# Shaping a minibinder for the small subunit of 3-isopropylmalate dehydratase

The target, the small subunit of 3-isopropylmalate dehydratase: MIQGRAHIFGDNINTDYIIAGKYTKTLDHTVWVEHLFEDISPGFSKKIQPGDFVVAGRNFGCGSSREQAPVALKYAGVGAVLAKSFARIFFRNAINLGVPVIVCNTDDIHDLDQLRIDLSTQRIFNLTTNQIIPMEPLPDVMIRILSAGGLTPYLKQHKSFDISGRR

The starting binder, a helical protein of 72 residues: GREELRKKFKLLTKNFEDFKILMKLLLDDDDFVRIISIAEKFQAAGNQFSGLSDDEIEVVRKVVNKVLRILQ

The site combines target helices carrying Arg88 to Asn96 and Val141 to Lys156 with a loop around Phe161. At the start, binder helix 2 lies against the helical surface, helix 3 reaches Arg88, and helices 1 and 4 meet the loop. Every residue numbered 88 or higher belongs to the target, and every lower number used here belongs to the binder.

All structures and binding outcomes here are computed predictions, and none has been measured in the laboratory. Each mutant carries one mutation and is compared with the working design, meaning the best version so far.

## Helix 4 and the target loop

Q: Would you expect Leu68→Glu, in helix 4, to help this binder engage the target?

A: Yes, it is predicted to help. Leucine rests against target Ile163 and Ser164, whereas glutamate lies against Phe161 in a shifted pose. Binder Lys8 also moves from Ile163 to Phe161, and Leu11 gains Phe161 and Asp162, although helix 2 gives up some contacts. No new salt bridge appears, so the benefit may come from this rearrangement around the loop. Glu68 joins the working design.

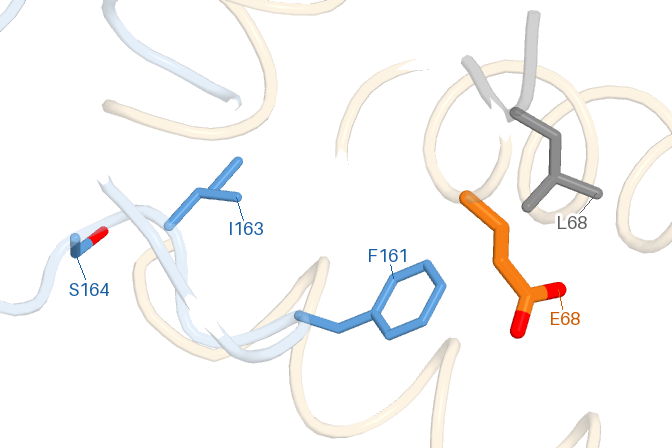
Leu68→Glu, with the old side chain in gray, the new one in orange, and target Phe161, Ile163 and Ser164 in blue. These views use one predicted model apiece and draw its polar contacts as dashes; only those that persist from model to model count as bonds in the text.

## Around target Arg88, Arg92 and Phe161

Q: After Asp28→Tyr, in the loop following helix 2, is the binder predicted to bind more or less avidly?

A: Apparently neither; modelled binding looks unchanged. Aspartate only grazes target Arg92, while tyrosine settles against it. Aromatic rings often pair well with arginine, but this added contact brings no evident advantage. Asp28 stays.

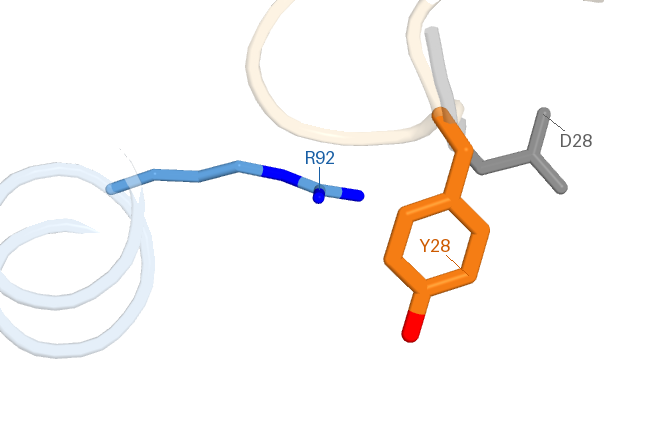
Asp28→Tyr beside target Arg92.

Q: Consider Lys8→Arg, in helix 1. Does it raise, lower, or preserve predicted binding?

A: It preserves it. Both side chains are long and positively charged, and both lean on target Phe161, so they probably do the same job. The working design keeps Lys8.

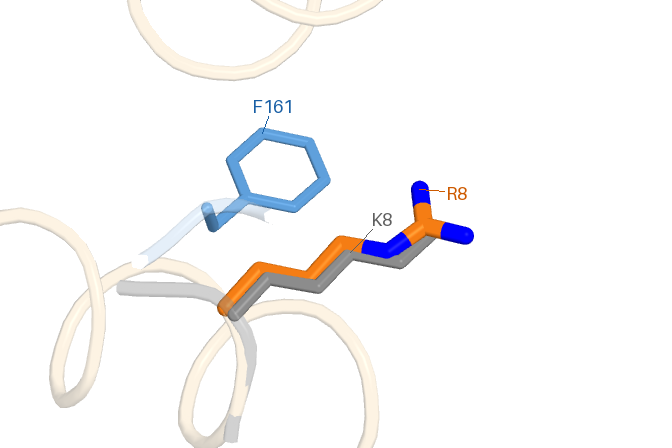
Lys8→Arg beside target Phe161.

Q: Would you expect Asp29→Glu, in helix 3, to help engagement?

A: No, predicted engagement seems unaffected. Either acid forms a salt bridge with target Arg88, whose flexible side chain can presumably accommodate the extra length. Asp29 remains.

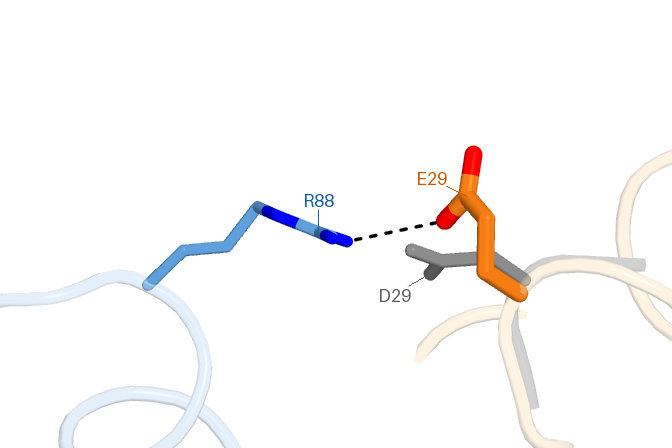
Asp29→Glu beside target Arg88.

Q: After Leu25→Ile, in helix 2, should we expect the binder to hold the target more or less avidly?

A: Less avidly, the prediction suggests. Leucine nestles against target Arg92 and Ile95 while its backbone hydrogen-bonds to Asn96. Isoleucine touches Ile95, Asn96 and Met142, but loses both the Arg92 contact and that bond. Branching closer to the backbone may seat it less well, even though it is similarly hydrophobic. Leu25 is kept.

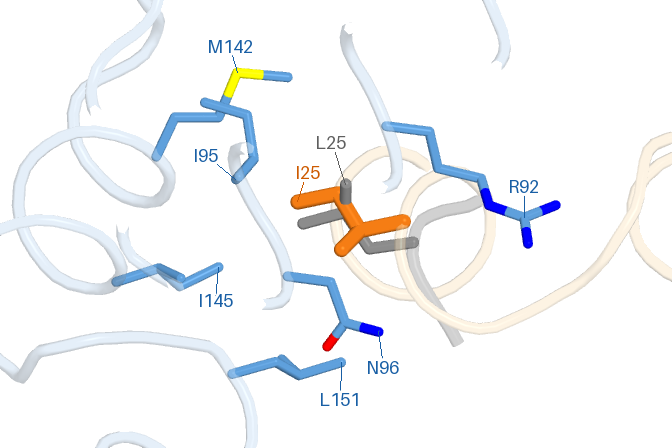
Leu25→Ile among target Arg92, Ile95, Asn96 and Met142.

Q: Consider Leu12→Met, in helix 1. Does it raise, lower, or preserve modelled binding?

A: It raises it. The backbone-to-backbone hydrogen bond with target Phe161 persists, while the side chain's packing moves from Ile163 to Phe161. Methionine is flexible and its sulfur suits aromatic rings, which may explain the gain despite binder Leu22 losing touch with target Ile145. Met12 is carried forward with Glu68.

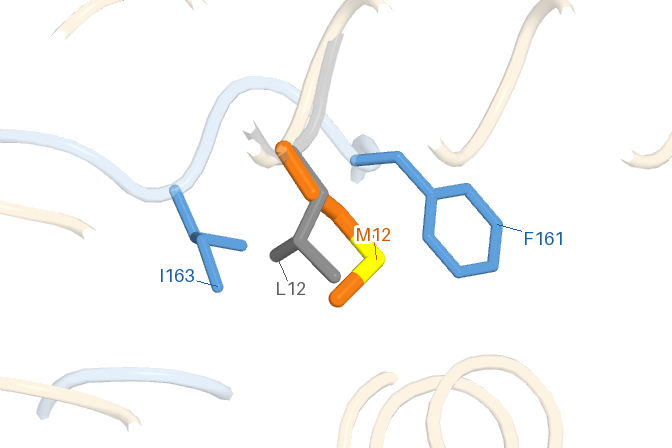
Leu12→Met beside target Phe161 and Ile163.

## Target Arg144 and the neighboring loop

Q: Would you expect Asp18→Tyr, in helix 2, to help the binder engage?

A: No, it is expected to hinder engagement. Aspartate sits against target Val141 and Ser164 and forms a salt bridge with Arg144. Tyrosine keeps those neighbors and hydrogen-bonds to Asp140 and Arg144, but these uncharged bonds apparently fail to replace the charge pair. Asp18 stays.

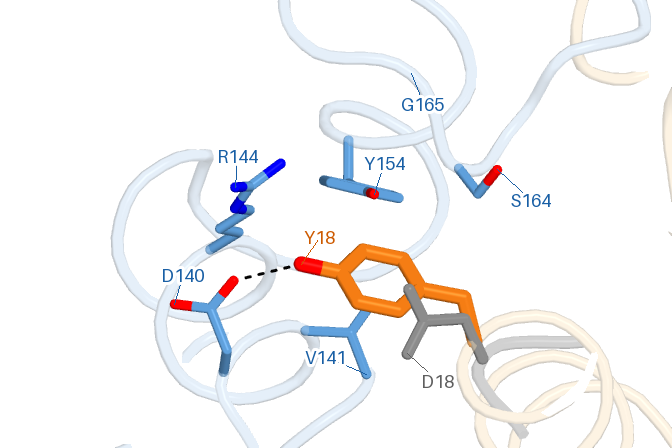
Asp18→Tyr among target Asp140, Val141, Arg144 and Ser164.

Q: After Glu68→Trp, is binding predicted to be more or less avid?

A: Far less avid, it seems. Glutamate lies against target Phe161, but tryptophan hardly reaches it. Binder Lys8 and Leu11 also lose the loop contacts that arrived with Glu68, while Leu22 picks up Phe161. The bulky ring probably disrupts the way helices 1 and 4 share the loop. Glu68 is retained.

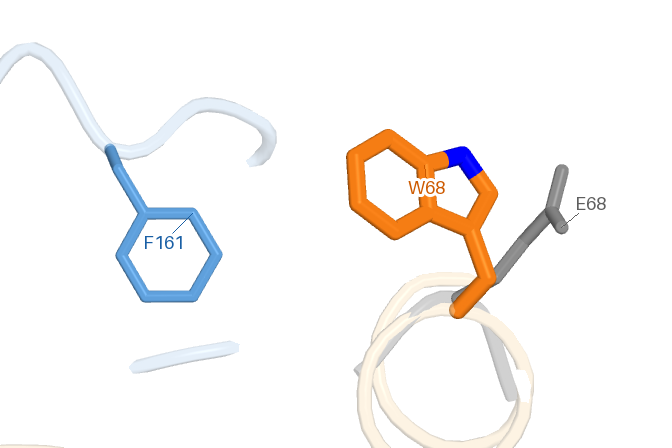
Glu68→Trp beside target Phe161.

Q: Consider Lys8→Arg again, now with Met12 nearby. Does it raise, lower, or preserve computed binding?

A: It preserves it once more. Arginine simply takes over lysine's contact with target Phe161, so the new neighbor seems to create no preference between them. Lys8 remains.

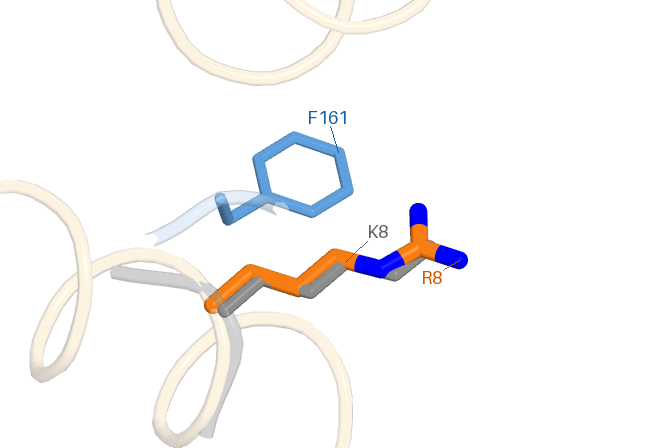
Lys8→Arg next to target Phe161.

Q: Would you expect Lys14→Tyr, in helix 1, to help engagement?

A: No, engagement looks unaffected in the prediction. Lysine forms a salt bridge with target Asp162, and tyrosine finds no lasting partner. That bridge apparently contributes little, as often happens when water competes for both charges. The working design keeps Lys14.

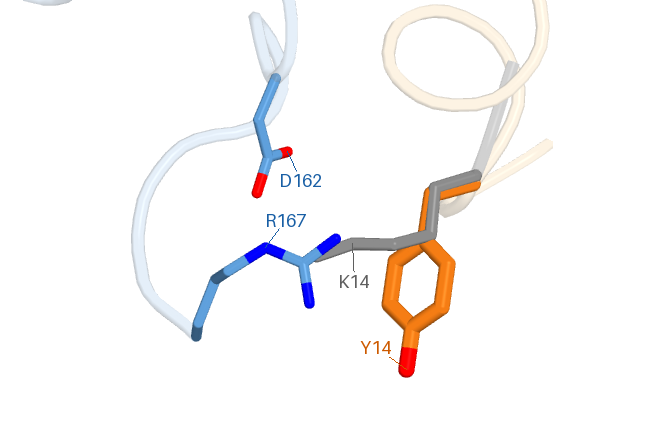
Lys14→Tyr with target Asp162 and Arg167.

Q: After Asp18→Phe, is the binder expected to bind more or less avidly?

A: Much less avidly, by the prediction. Phenylalanine keeps target Val141 and Ser164 and adds Tyr154 and Ile163, but the Arg144 salt bridge disappears, and binder Leu22 loses Tyr154. Unlike tyrosine, this ring has no hydroxyl to offer Arg144, which may account for the larger penalty. Asp18 is kept.

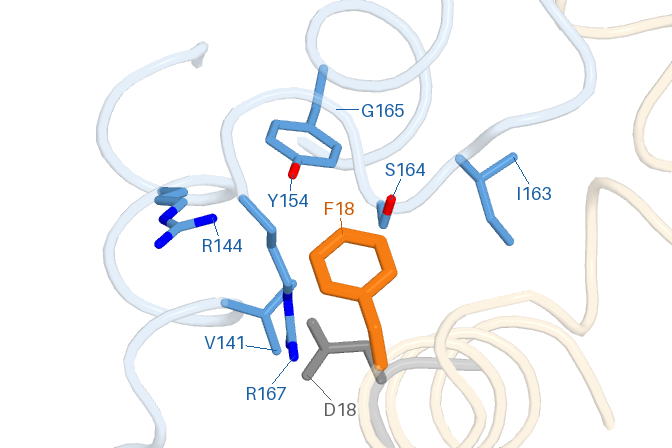
Asp18→Phe among target Val141, Arg144, Tyr154, Ile163 and Ser164.

## Where the target helix meets the loop

Q: Consider Leu71→Gln, near the end of helix 4. Does it raise, lower, or preserve predicted binding?

A: It raises it greatly. Leucine touches target Phe161, whereas glutamine rests on Leu155 and hydrogen-bonds to the backbone of Leu155, His158 and Ser160. Where a helix ends, backbone groups are left without their usual partners, and glutamine's amide plausibly satisfies them. The backbone of binder Lys24 also gains a hydrogen bond to target Arg92. Gln71 enters the working design.

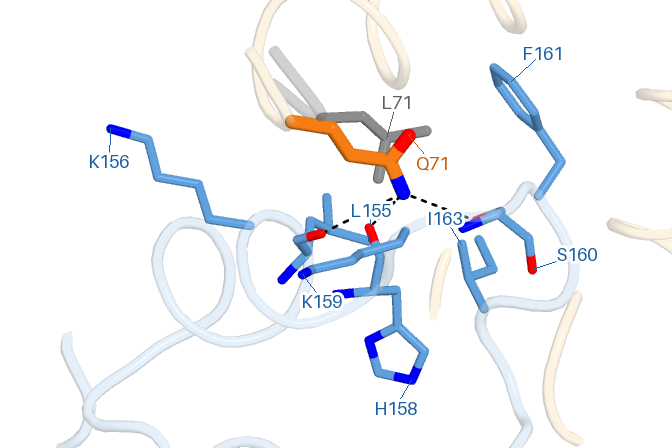
Leu71→Gln among target Leu155, His158, Ser160 and Phe161.

Q: Would you expect Gln71→Thr to help this binder engage the target?

A: No, it is predicted to hinder engagement severely. Threonine still touches target Leu155, but the hydrogen bonds to the target backbone vanish, as does the bond from binder Lys24 to Arg92. Although polar, threonine is probably too short to stand in for glutamine. Gln71 stays.

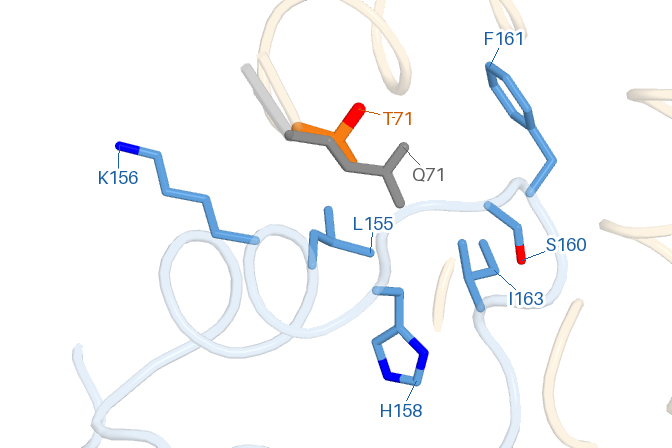
Gln71→Thr with target Leu155, His158 and Ser160.

## Across binder helices 2, 3 and 4

Q: After Asp18→Leu, is modelled binding more or less avid?

A: Far less avid, it appears. Leucine contacts target Val141 and Ile163 but cannot pair with the charge of Arg144. The pose shifts, and binder Lys8 and Leu11 come away from the target loop. Together with the tyrosine and phenylalanine mutants, this suggests that charge matters more here than hydrophobic surface. Asp18 remains.

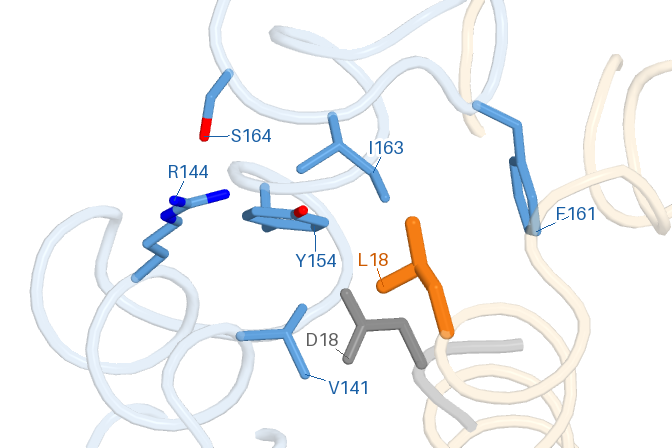
Asp18→Leu among target Val141, Arg144, Ile163 and Ser164.

Q: Consider Asp29→Ala. Does it raise, lower, or preserve expected binding?

A: It preserves it. Alanine gives up the salt bridge with target Arg88 and makes no stable contact in its place. Since aspartate, glutamate and alanine all fare alike, that bridge looks dispensable. The working design still carries Asp29.

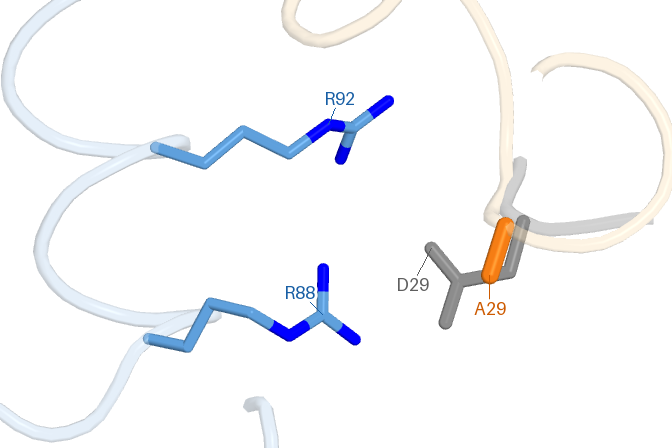
Asp29→Ala with target Arg88 and Arg92.

Q: Would you expect Val67→Phe, in helix 4, to help engagement?

A: No, it should hinder it, according to the prediction. Valine touches target Phe161, and phenylalanine extends to Leu155 and Ile163 as well. However, binder Met12 loses a contact it now has with Ile163, and Leu22 loses Tyr154. The larger ring may gain its contacts by crowding an already fitted surface. Val67 is retained.

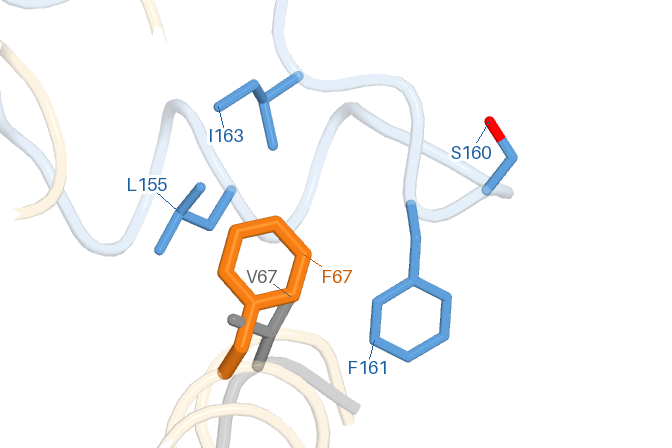
Val67→Phe among target Leu155, Phe161 and Ile163.

Q: After Gln71→Ala, is the binder predicted to hold the target more or less avidly?

A: Less avidly, it seems. Alanine keeps contact with target Leu155, but its methyl group cannot hydrogen-bond to the target backbone, which again points to the value of the amide. The penalty is smaller than with threonine, a difference the contacts do not explain. Gln71 is kept.

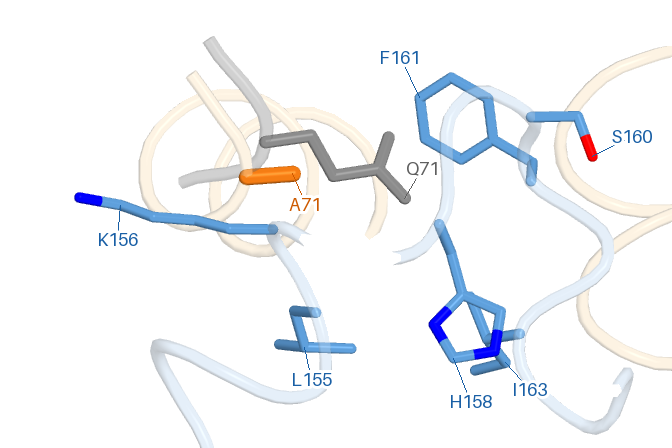
Gln71→Ala with target Leu155, His158 and Ser160.

Q: Consider Met23→Arg, in helix 2. Does it raise, lower, or preserve computed binding?

A: It lowers it sharply. Methionine only brushes target Ile163, and arginine has no persistent target contact, so direct interactions hardly explain a drop this large. Binder Met12 loses Ile163 and Leu22 loses Tyr154, hinting that a charge here disturbs the packing that positions them. Met23 stays.

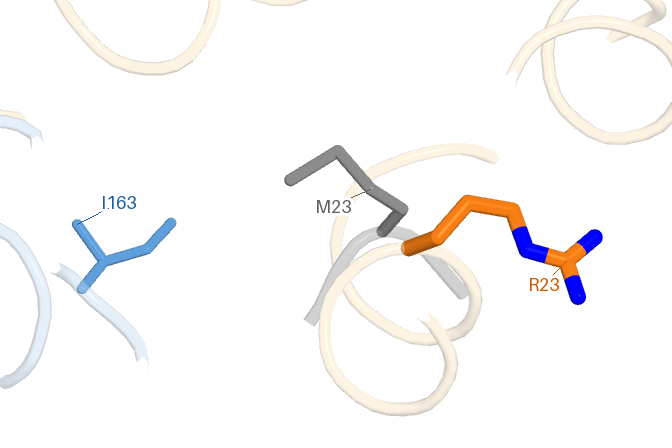
Met23→Arg near target Ile163.

## The whole interface

The best design overall combines Leu68→Glu, Leu12→Met and Leu71→Gln, and it is predicted to bind far better than the start, with a confidently modelled interface.

Its sequence: GREELRKKFKLMTKNFEDFKILMKLLLDDDDFVRIISIAEKFQAAGNQFSGLSDDEIEVVRKVVNKVERIQQ

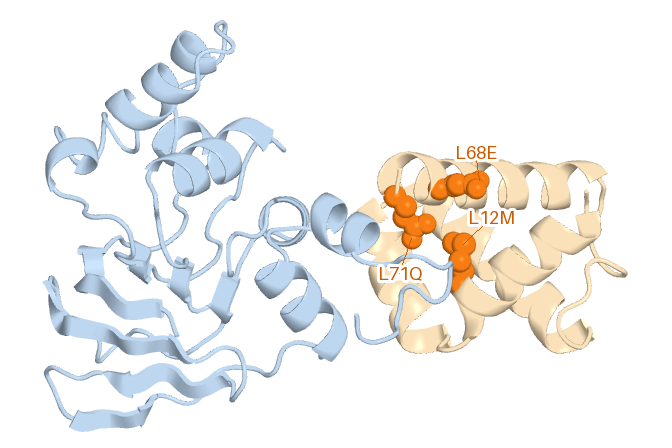
The final complex, with the target in pale blue, the binder in pale orange, and the changed side chains Met12, Glu68 and Gln71 as orange spheres.

The predictions favor a binder with two well-placed polar side chains. Position 71 does best with glutamine, whose amide reaches the backbone of target Leu155, His158 and Ser160. Position 18 does best with aspartate, a small acid facing target Arg144. By contrast, the salt bridges from binder Lys14 and Asp29 can each be removed with little predicted effect, and position 28 accepts either aspartate or tyrosine.

They also favor a close fit around target Phe161, supplied by binder Met12, Glu68 and a compact Val67, alongside Leu11, Val64 and either lysine or arginine at position 8. On helix 2, leucine is preferred to isoleucine at position 25, against target Arg92, Ile95 and Asn96. Binder Ile21, Leu22 and Leu26 add hydrophobic packing, though no mutant tests them.

The changes to avoid, on these predictions, are aromatic or hydrophobic replacements at position 18, short or nonpolar side chains at 71, bulky rings at 67 and 68, and arginine at 23. Extra contact alone is a poor guide on this target, which appears to reward side chains that meet its polar groups while leaving the packing around its loop intact.